Scientist: The target is a DUF1425 domain-containing protein from an unclassified Methylophaga, possibly just one domain of it, and the binder is an 83-residue minibinder.

Target sequence: MRNWFYLSPLLLVGCIATTPVKPQLMINALVIENNSLTELHNVKIKVEQTGAYGSCSLVLLGRACSTTFPTKIYQGNPVFLTWEIQGQPRQVGPLYVQNSERIQVGRDAAVVINFQSINDVTVKFRY

Starting binder: MIIIKELIKELKELLKIRRKYGYRSSKIAKKILKYKKKLIKALKELIKEEEGYSEKIEYYREKLKNGENDDEELIDNIEELIQ

What is the site like?

Colleague: It spans strands and loops. The target's stretch from Cys65 to Pro70 meets the binder's Leu33, Lys36, Asp70 and Asp71, while the target's Val31, Asp108 and Arg126 lie near the binder's first loop and second helix. All the structures and outcomes here are computed predictions, judged at the interface, and none is measured.

Scientist: What does Y23I do in that first loop?

Colleague: Predicted affinity decreases. The binder's Tyr23 rests against the target's Val31, Ala64 and Ser66, and with isoleucine there is no reliable pose. A shorter, branched side chain probably cannot cover the same surface as the ring.

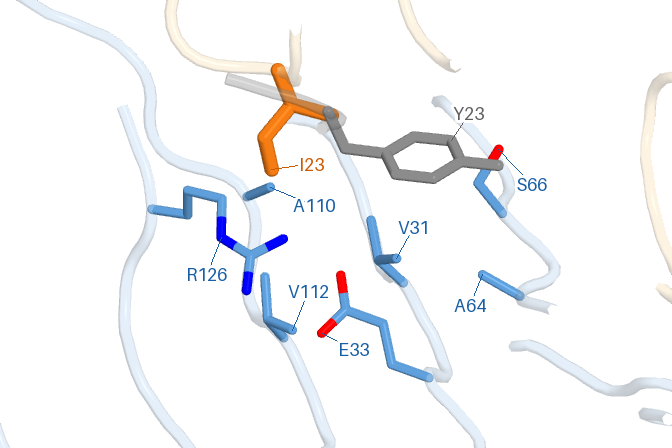
Y23I overlaid on the earlier pose, with the old side chain gray, the new one orange and target residues, including Val31, Ala64 and Ser66, blue. Throughout, dashed lines are the polar contacts of just the one model drawn; some don't hold up in repeat predictions, and the text doesn't count them.

Scientist: And Y23N, together with N66K in the third helix?

Colleague: The pair ranks lower than the start, and its placement is uncertain. Asparagine removes the ring at binder position 23, while lysine replaces an asparagine that only grazes the target's Tyr53. Either could be responsible.

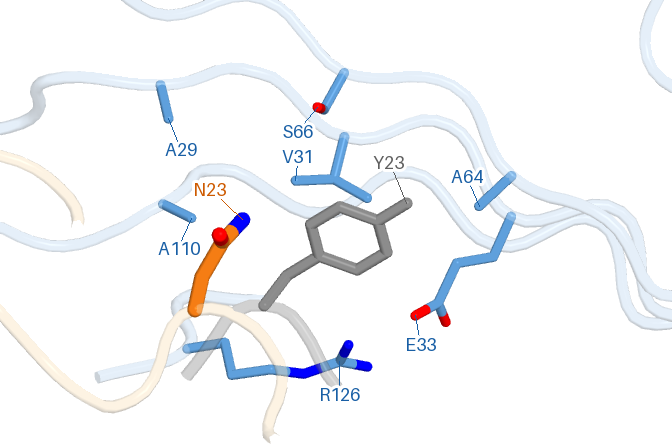
Y23N overlaid on the earlier pose, near the target's Val31, Ala64 and Ser66.

Scientist: What about N66G alone?

Colleague: Predicted affinity is lower, again without a dependable pose. The faint contact with the target's Tyr53 hardly explains that, though glycine may loosen the binder's helix.

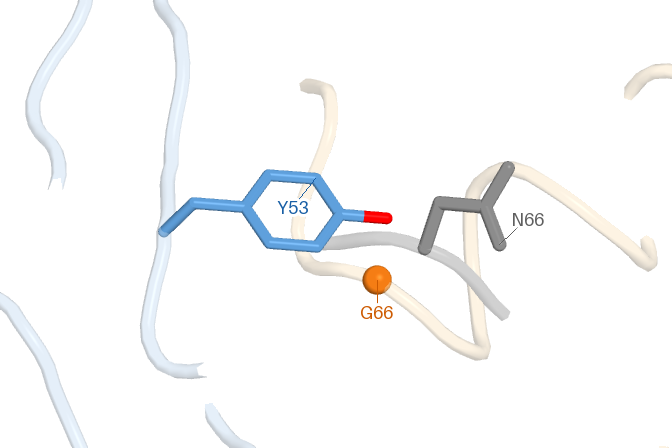
N66G beside the target's Tyr53.

Scientist: How does R24L fare with S26W?

Colleague: That design ranks lower. At the start, the binder's Arg24 lies against the target's Arg126 and Tyr127, and its Ser26 against Asp108. Two polar side chains become hydrophobic, one of them bulky, and the binder no longer docks convincingly. Their effects cannot be separated here.

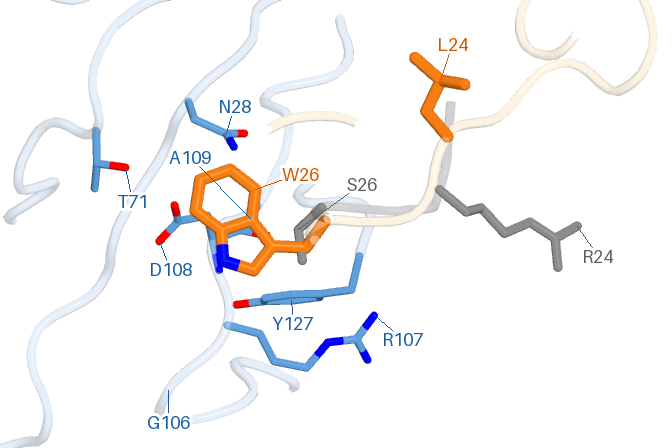
S26W and R24L overlaid on the earlier pose, near the target's Arg107, Asp108 and Tyr127.

Scientist: Suppose the loop before the fourth helix takes G67Y and D70L.

Colleague: Predicted affinity decreases. The binder's Gly67 skims the target's Tyr53, Gly54, Ser55 and Thr67, while its Asp70 touches Cys65 and hydrogen-bonds to the backbone of Ser66. No clear pose emerges after the change. Tyrosine may crowd the surface, and leucine's side chain cannot make hydrogen bonds.

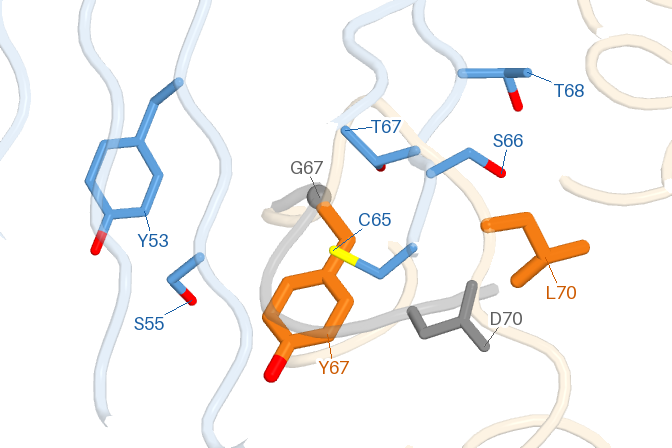
G67Y and D70L overlaid on the earlier pose, near the target's Tyr53, Ser55, Cys65 and Ser66.

Scientist: What happens with R24V?

Colleague: It ranks lower, so the start remains the best design so far. Arginine's contacts with the target's Arg126 and Tyr127 give way to an uncertain pose. Valine branches close to the backbone and may suit this loop poorly.

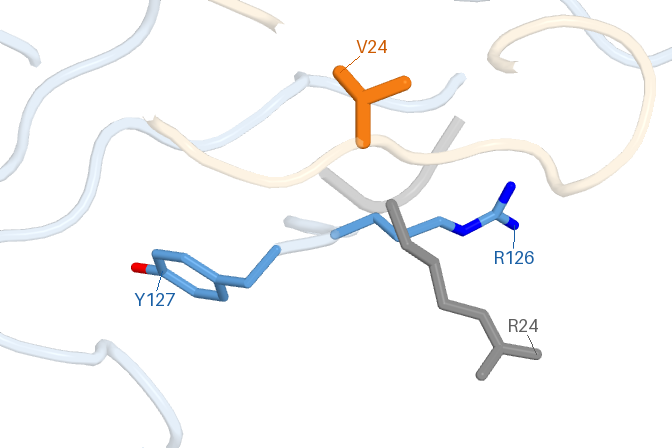
R24V overlaid on the earlier pose, beside the target's Arg126 and Tyr127.

Scientist: And R19E, in the first helix?

Colleague: Predicted affinity increases, making this the best design so far. The binder's Arg19 sits near the target's Arg63, so reversing its charge plausibly relieves repulsion. Glu19 itself makes no lasting contact.

Other contacts shift too. The binder's Arg18 now touches and hydrogen-bonds to the target's Thr68, while its Gly22 loses a backbone hydrogen bond to Arg126. The binder's Tyr23 leaves the target's Ala64 and Ser66, bonds through its backbone to Asn28, and nestles among Ala29, Val31, Ala109, Ala110 and Arg126.

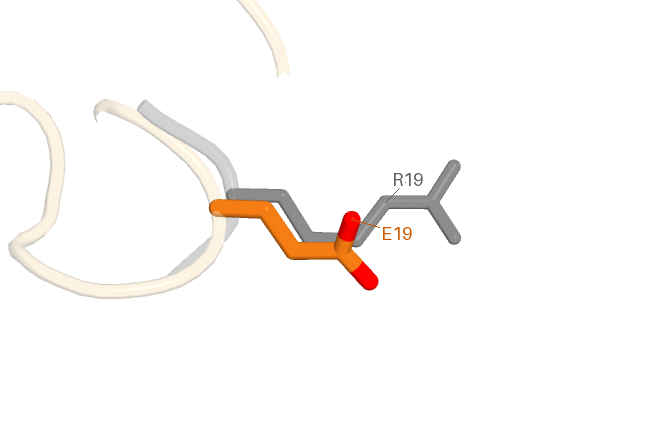
R19E with the old binder overlaid on the new pose, and no target residue close enough to be drawn.

Scientist: With Glu19 in place, what do S26P and E68D do?

Colleague: Together they rank lower. The binder's Pro26 makes fuller contact with the target's Asp108 than serine does, and its Asp68 hydrogen-bonds to Ser55, which glutamate only brushes. However, the binder's Tyr23 loses contact with the target's Arg126, which may outweigh those local gains.

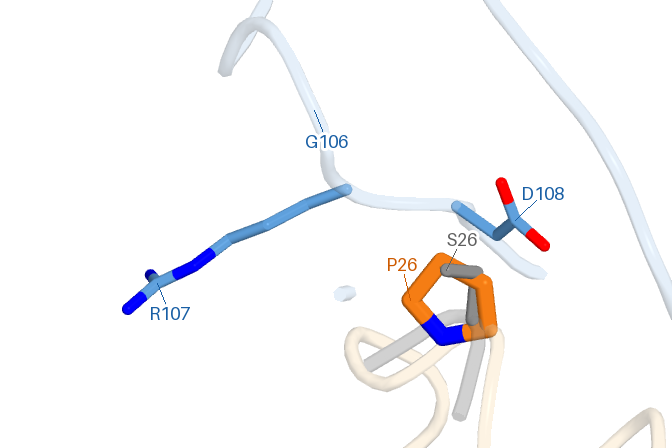
S26P near the target's Gly106, Arg107 and Asp108.

Scientist: How about R24G?

Colleague: Predicted affinity is lower than for the best design so far. In that design, the binder's Arg24 leans on the target's Arg107 and Tyr127 and shares a backbone hydrogen bond with Asp108. Glycine keeps the bond and removes the like charge beside Arg107, but gives up the packing. The binder's Tyr23 also parts from the target's Arg126. The lost contacts seem to cost more than the charge relief returns in this setting.

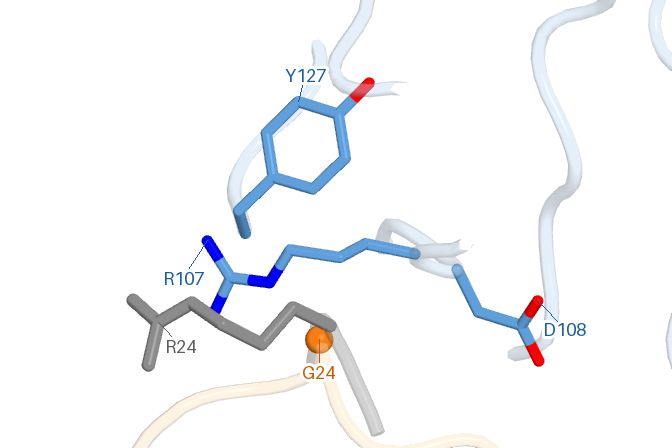
R24G near the target's Arg107, Asp108 and Tyr127.

Scientist: What does Y23F do?

Colleague: Predicted affinity decreases sharply, and the pose becomes unreliable. Phenylalanine lacks only the hydroxyl, so a ring alone appears insufficient for the target's patch around Val31, Ala110 and Arg126. The contacts do not show why, since tyrosine's hydrogen bond to the target's Asn28 comes from its backbone.

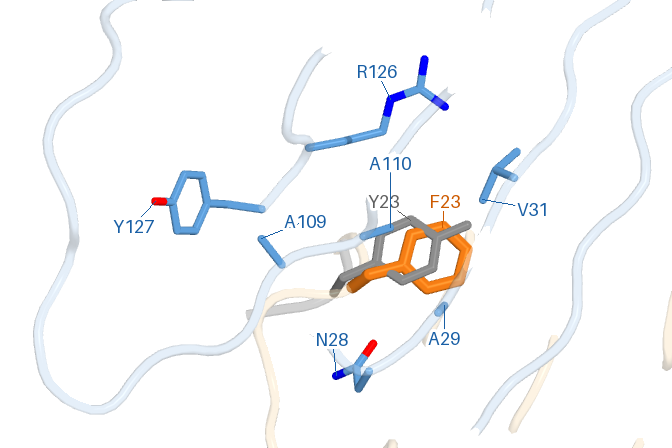
Y23F overlaid on the earlier pose, among the target's Asn28, Val31, Ala110 and Arg126.

Scientist: And S26P with L33P, both in the second helix?

Colleague: That variant ranks far lower and has no settled placement. The binder's Ser26 has little contact with the target's Asp108, but its Leu33 covers Thr68, Phe69 and Pro70. Proline at 33 would shrink that hydrophobic contact and probably disrupt the helix. Pro26 still allows a pose when paired with Asp68, which casts suspicion on L33P without isolating it.

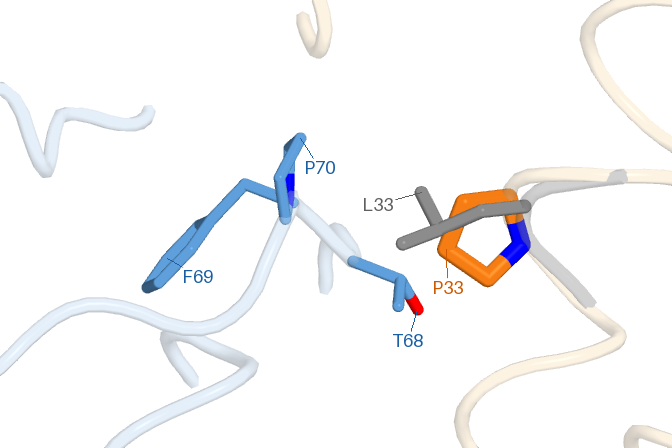
L33P overlaid on the earlier pose, near the target's Thr68, Phe69 and Pro70.

Scientist: What if R24G comes with E68F?

Colleague: Predicted affinity is higher, and both substitutions join the best design so far. The binder's Gly24 keeps the backbone bond to the target's Asp108, and this time its Tyr23 stays against Arg126. Its Phe68 makes no persistent contact, where glutamate grazes the target's Ser55.

The binder's Asn69 trades hydrogen bonds with the target's Ser55 and Ser57 for packing on Tyr53 and a backbone bond to Thr67. Its Arg18 gains a hydrogen bond to the target's Ser66. Because R24G alone ranks lower, E68F makes the difference in this pairing, perhaps by reshaping its loop.

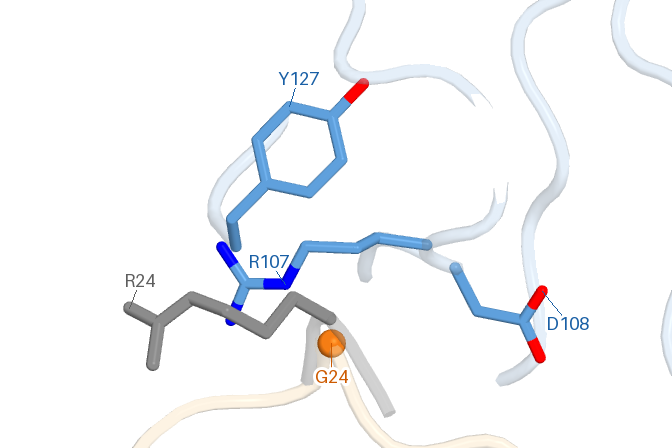
R24G near the target's Arg107, Asp108 and Tyr127.

Scientist: From there, how do Y23L and G24I fare?

Colleague: Predicted affinity is much lower, with no trustworthy pose. Leucine replaces the binder's ring on the target's Val31 patch, and isoleucine adds a branched side chain where the binder's backbone meets the target's Asp108. Both echo earlier setbacks, but this step cannot divide the blame.

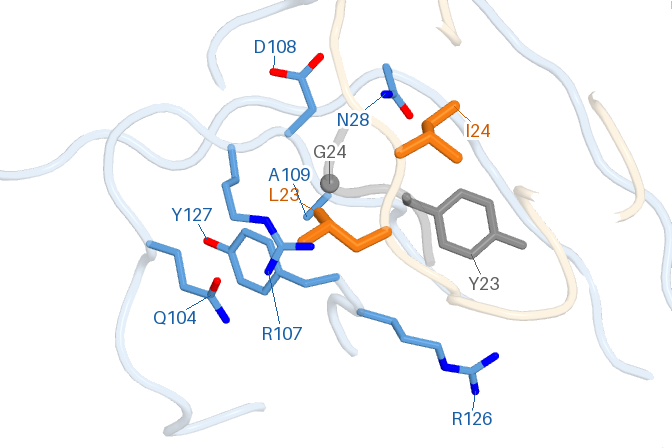
Y23L and G24I overlaid on the earlier pose, near the target's Asn28, Asp108, Arg126 and Tyr127.

Scientist: What about I32A, in the second helix?

Colleague: It ranks far lower. The binder's Ile32 presses against the target's Thr68, and alanine keeps no regular contact. The binder also loses Arg18's hydrogen bond to the target's Ser66 and Tyr23's contact with Arg126. Isoleucine's bulk therefore seems to steady the interface beyond its own patch.

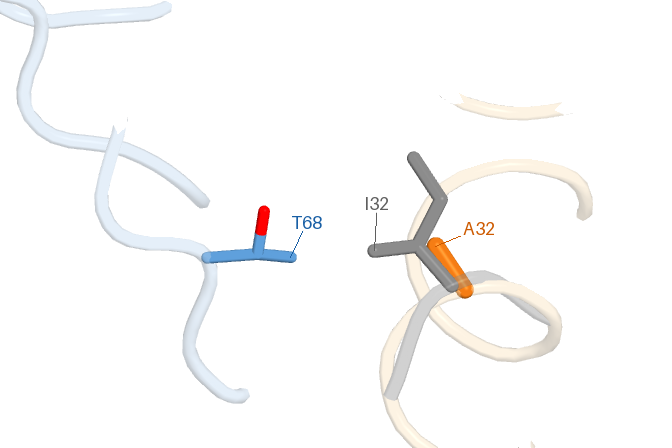
I32A beside the target's Thr68.

Scientist: And D70E?

Colleague: Predicted affinity increases, so this becomes the best design so far. The binder's Asp70 now touches the target's Cys56, whereas glutamate lies against Ser55 and hydrogen-bonds to it. The charge is unchanged, so the extra reach is the likely benefit. The binder's Glu73 also gains a hydrogen bond to the backbone of the target's Ser57, although its Asn69 loses the backbone bond to Thr67.

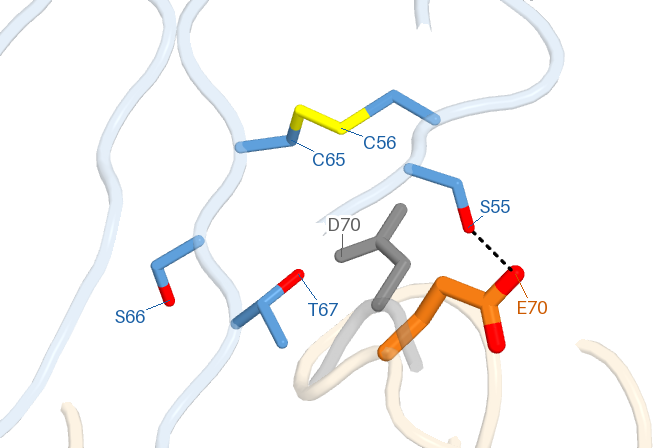
D70E near the target's Ser55, Cys56 and Cys65.

Scientist: What does Y23F do in this background?

Colleague: Again there is a large decrease in predicted affinity. Tyrosine holds the same contacts around the target's Val31 and Arg126, and phenylalanine leaves the pose unresolved. The substitutions gained in the meantime do not make the hydroxyl dispensable.

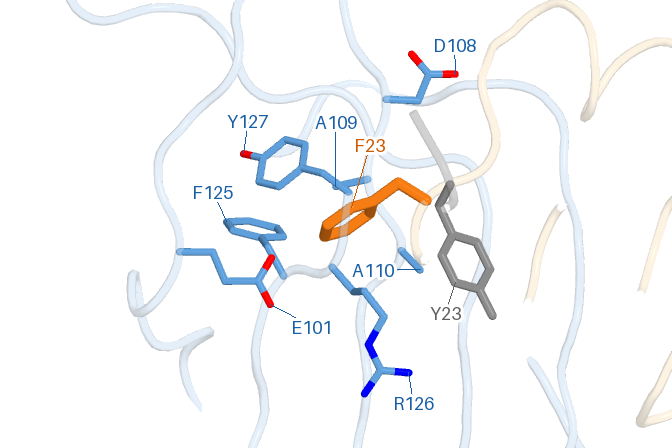
Y23F overlaid on the earlier pose, near the target's Ala109, Ala110 and Arg126.

Scientist: Which design comes out best overall?

Colleague: The one carrying R19E, R24G, E68F and D70E. It ranks far higher than the start, and its interface is predicted with confidence.

Final binder: MIIIKELIKELKELLKIREKYGYGSSKIAKKILKYKKKLIKALKELIKEEEGYSEKIEYYREKLKNGFNEDEELIDNIEELIQ

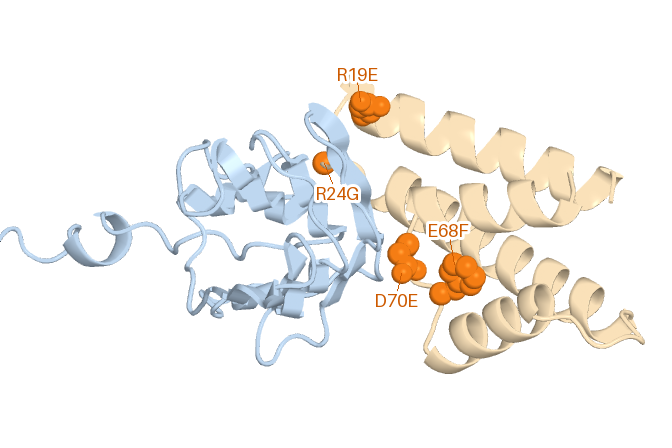
The whole final complex, with the target pale blue, the binder pale orange and side chains that differ from the start as orange spheres.

Scientist: So what does this target want from a binder?

Colleague: The predictions favor tyrosine at binder position 23, against the target's Ala29, Val31, Ala109, Ala110 and Arg126. They also favor substantial hydrophobic side chains at 32 and 33, with Ile32 on the target's Thr68 and Leu33 across Thr68 to Pro70.

Polar groups carry much of the rest. The binder's Arg18, Lys36, Asp71 and Glu72 form a hydrogen-bond network with the target's Ser66 and Thr68, although none of the four is varied here. Its Glu70 reaches the target's Ser55, and its Glu73 reaches Ser57. At binder position 24, the backbone bonds to the target's Asp108, and glycine is favored there only alongside Phe68.

The predictions argue against a positive charge at binder position 19, near the target's Arg63, and against replacing Tyr23, even with phenylalanine. They also disfavor trimming Ile32 to alanine, putting glycine at 66 and, less certainly, placing branched side chains at 24 or proline at 33.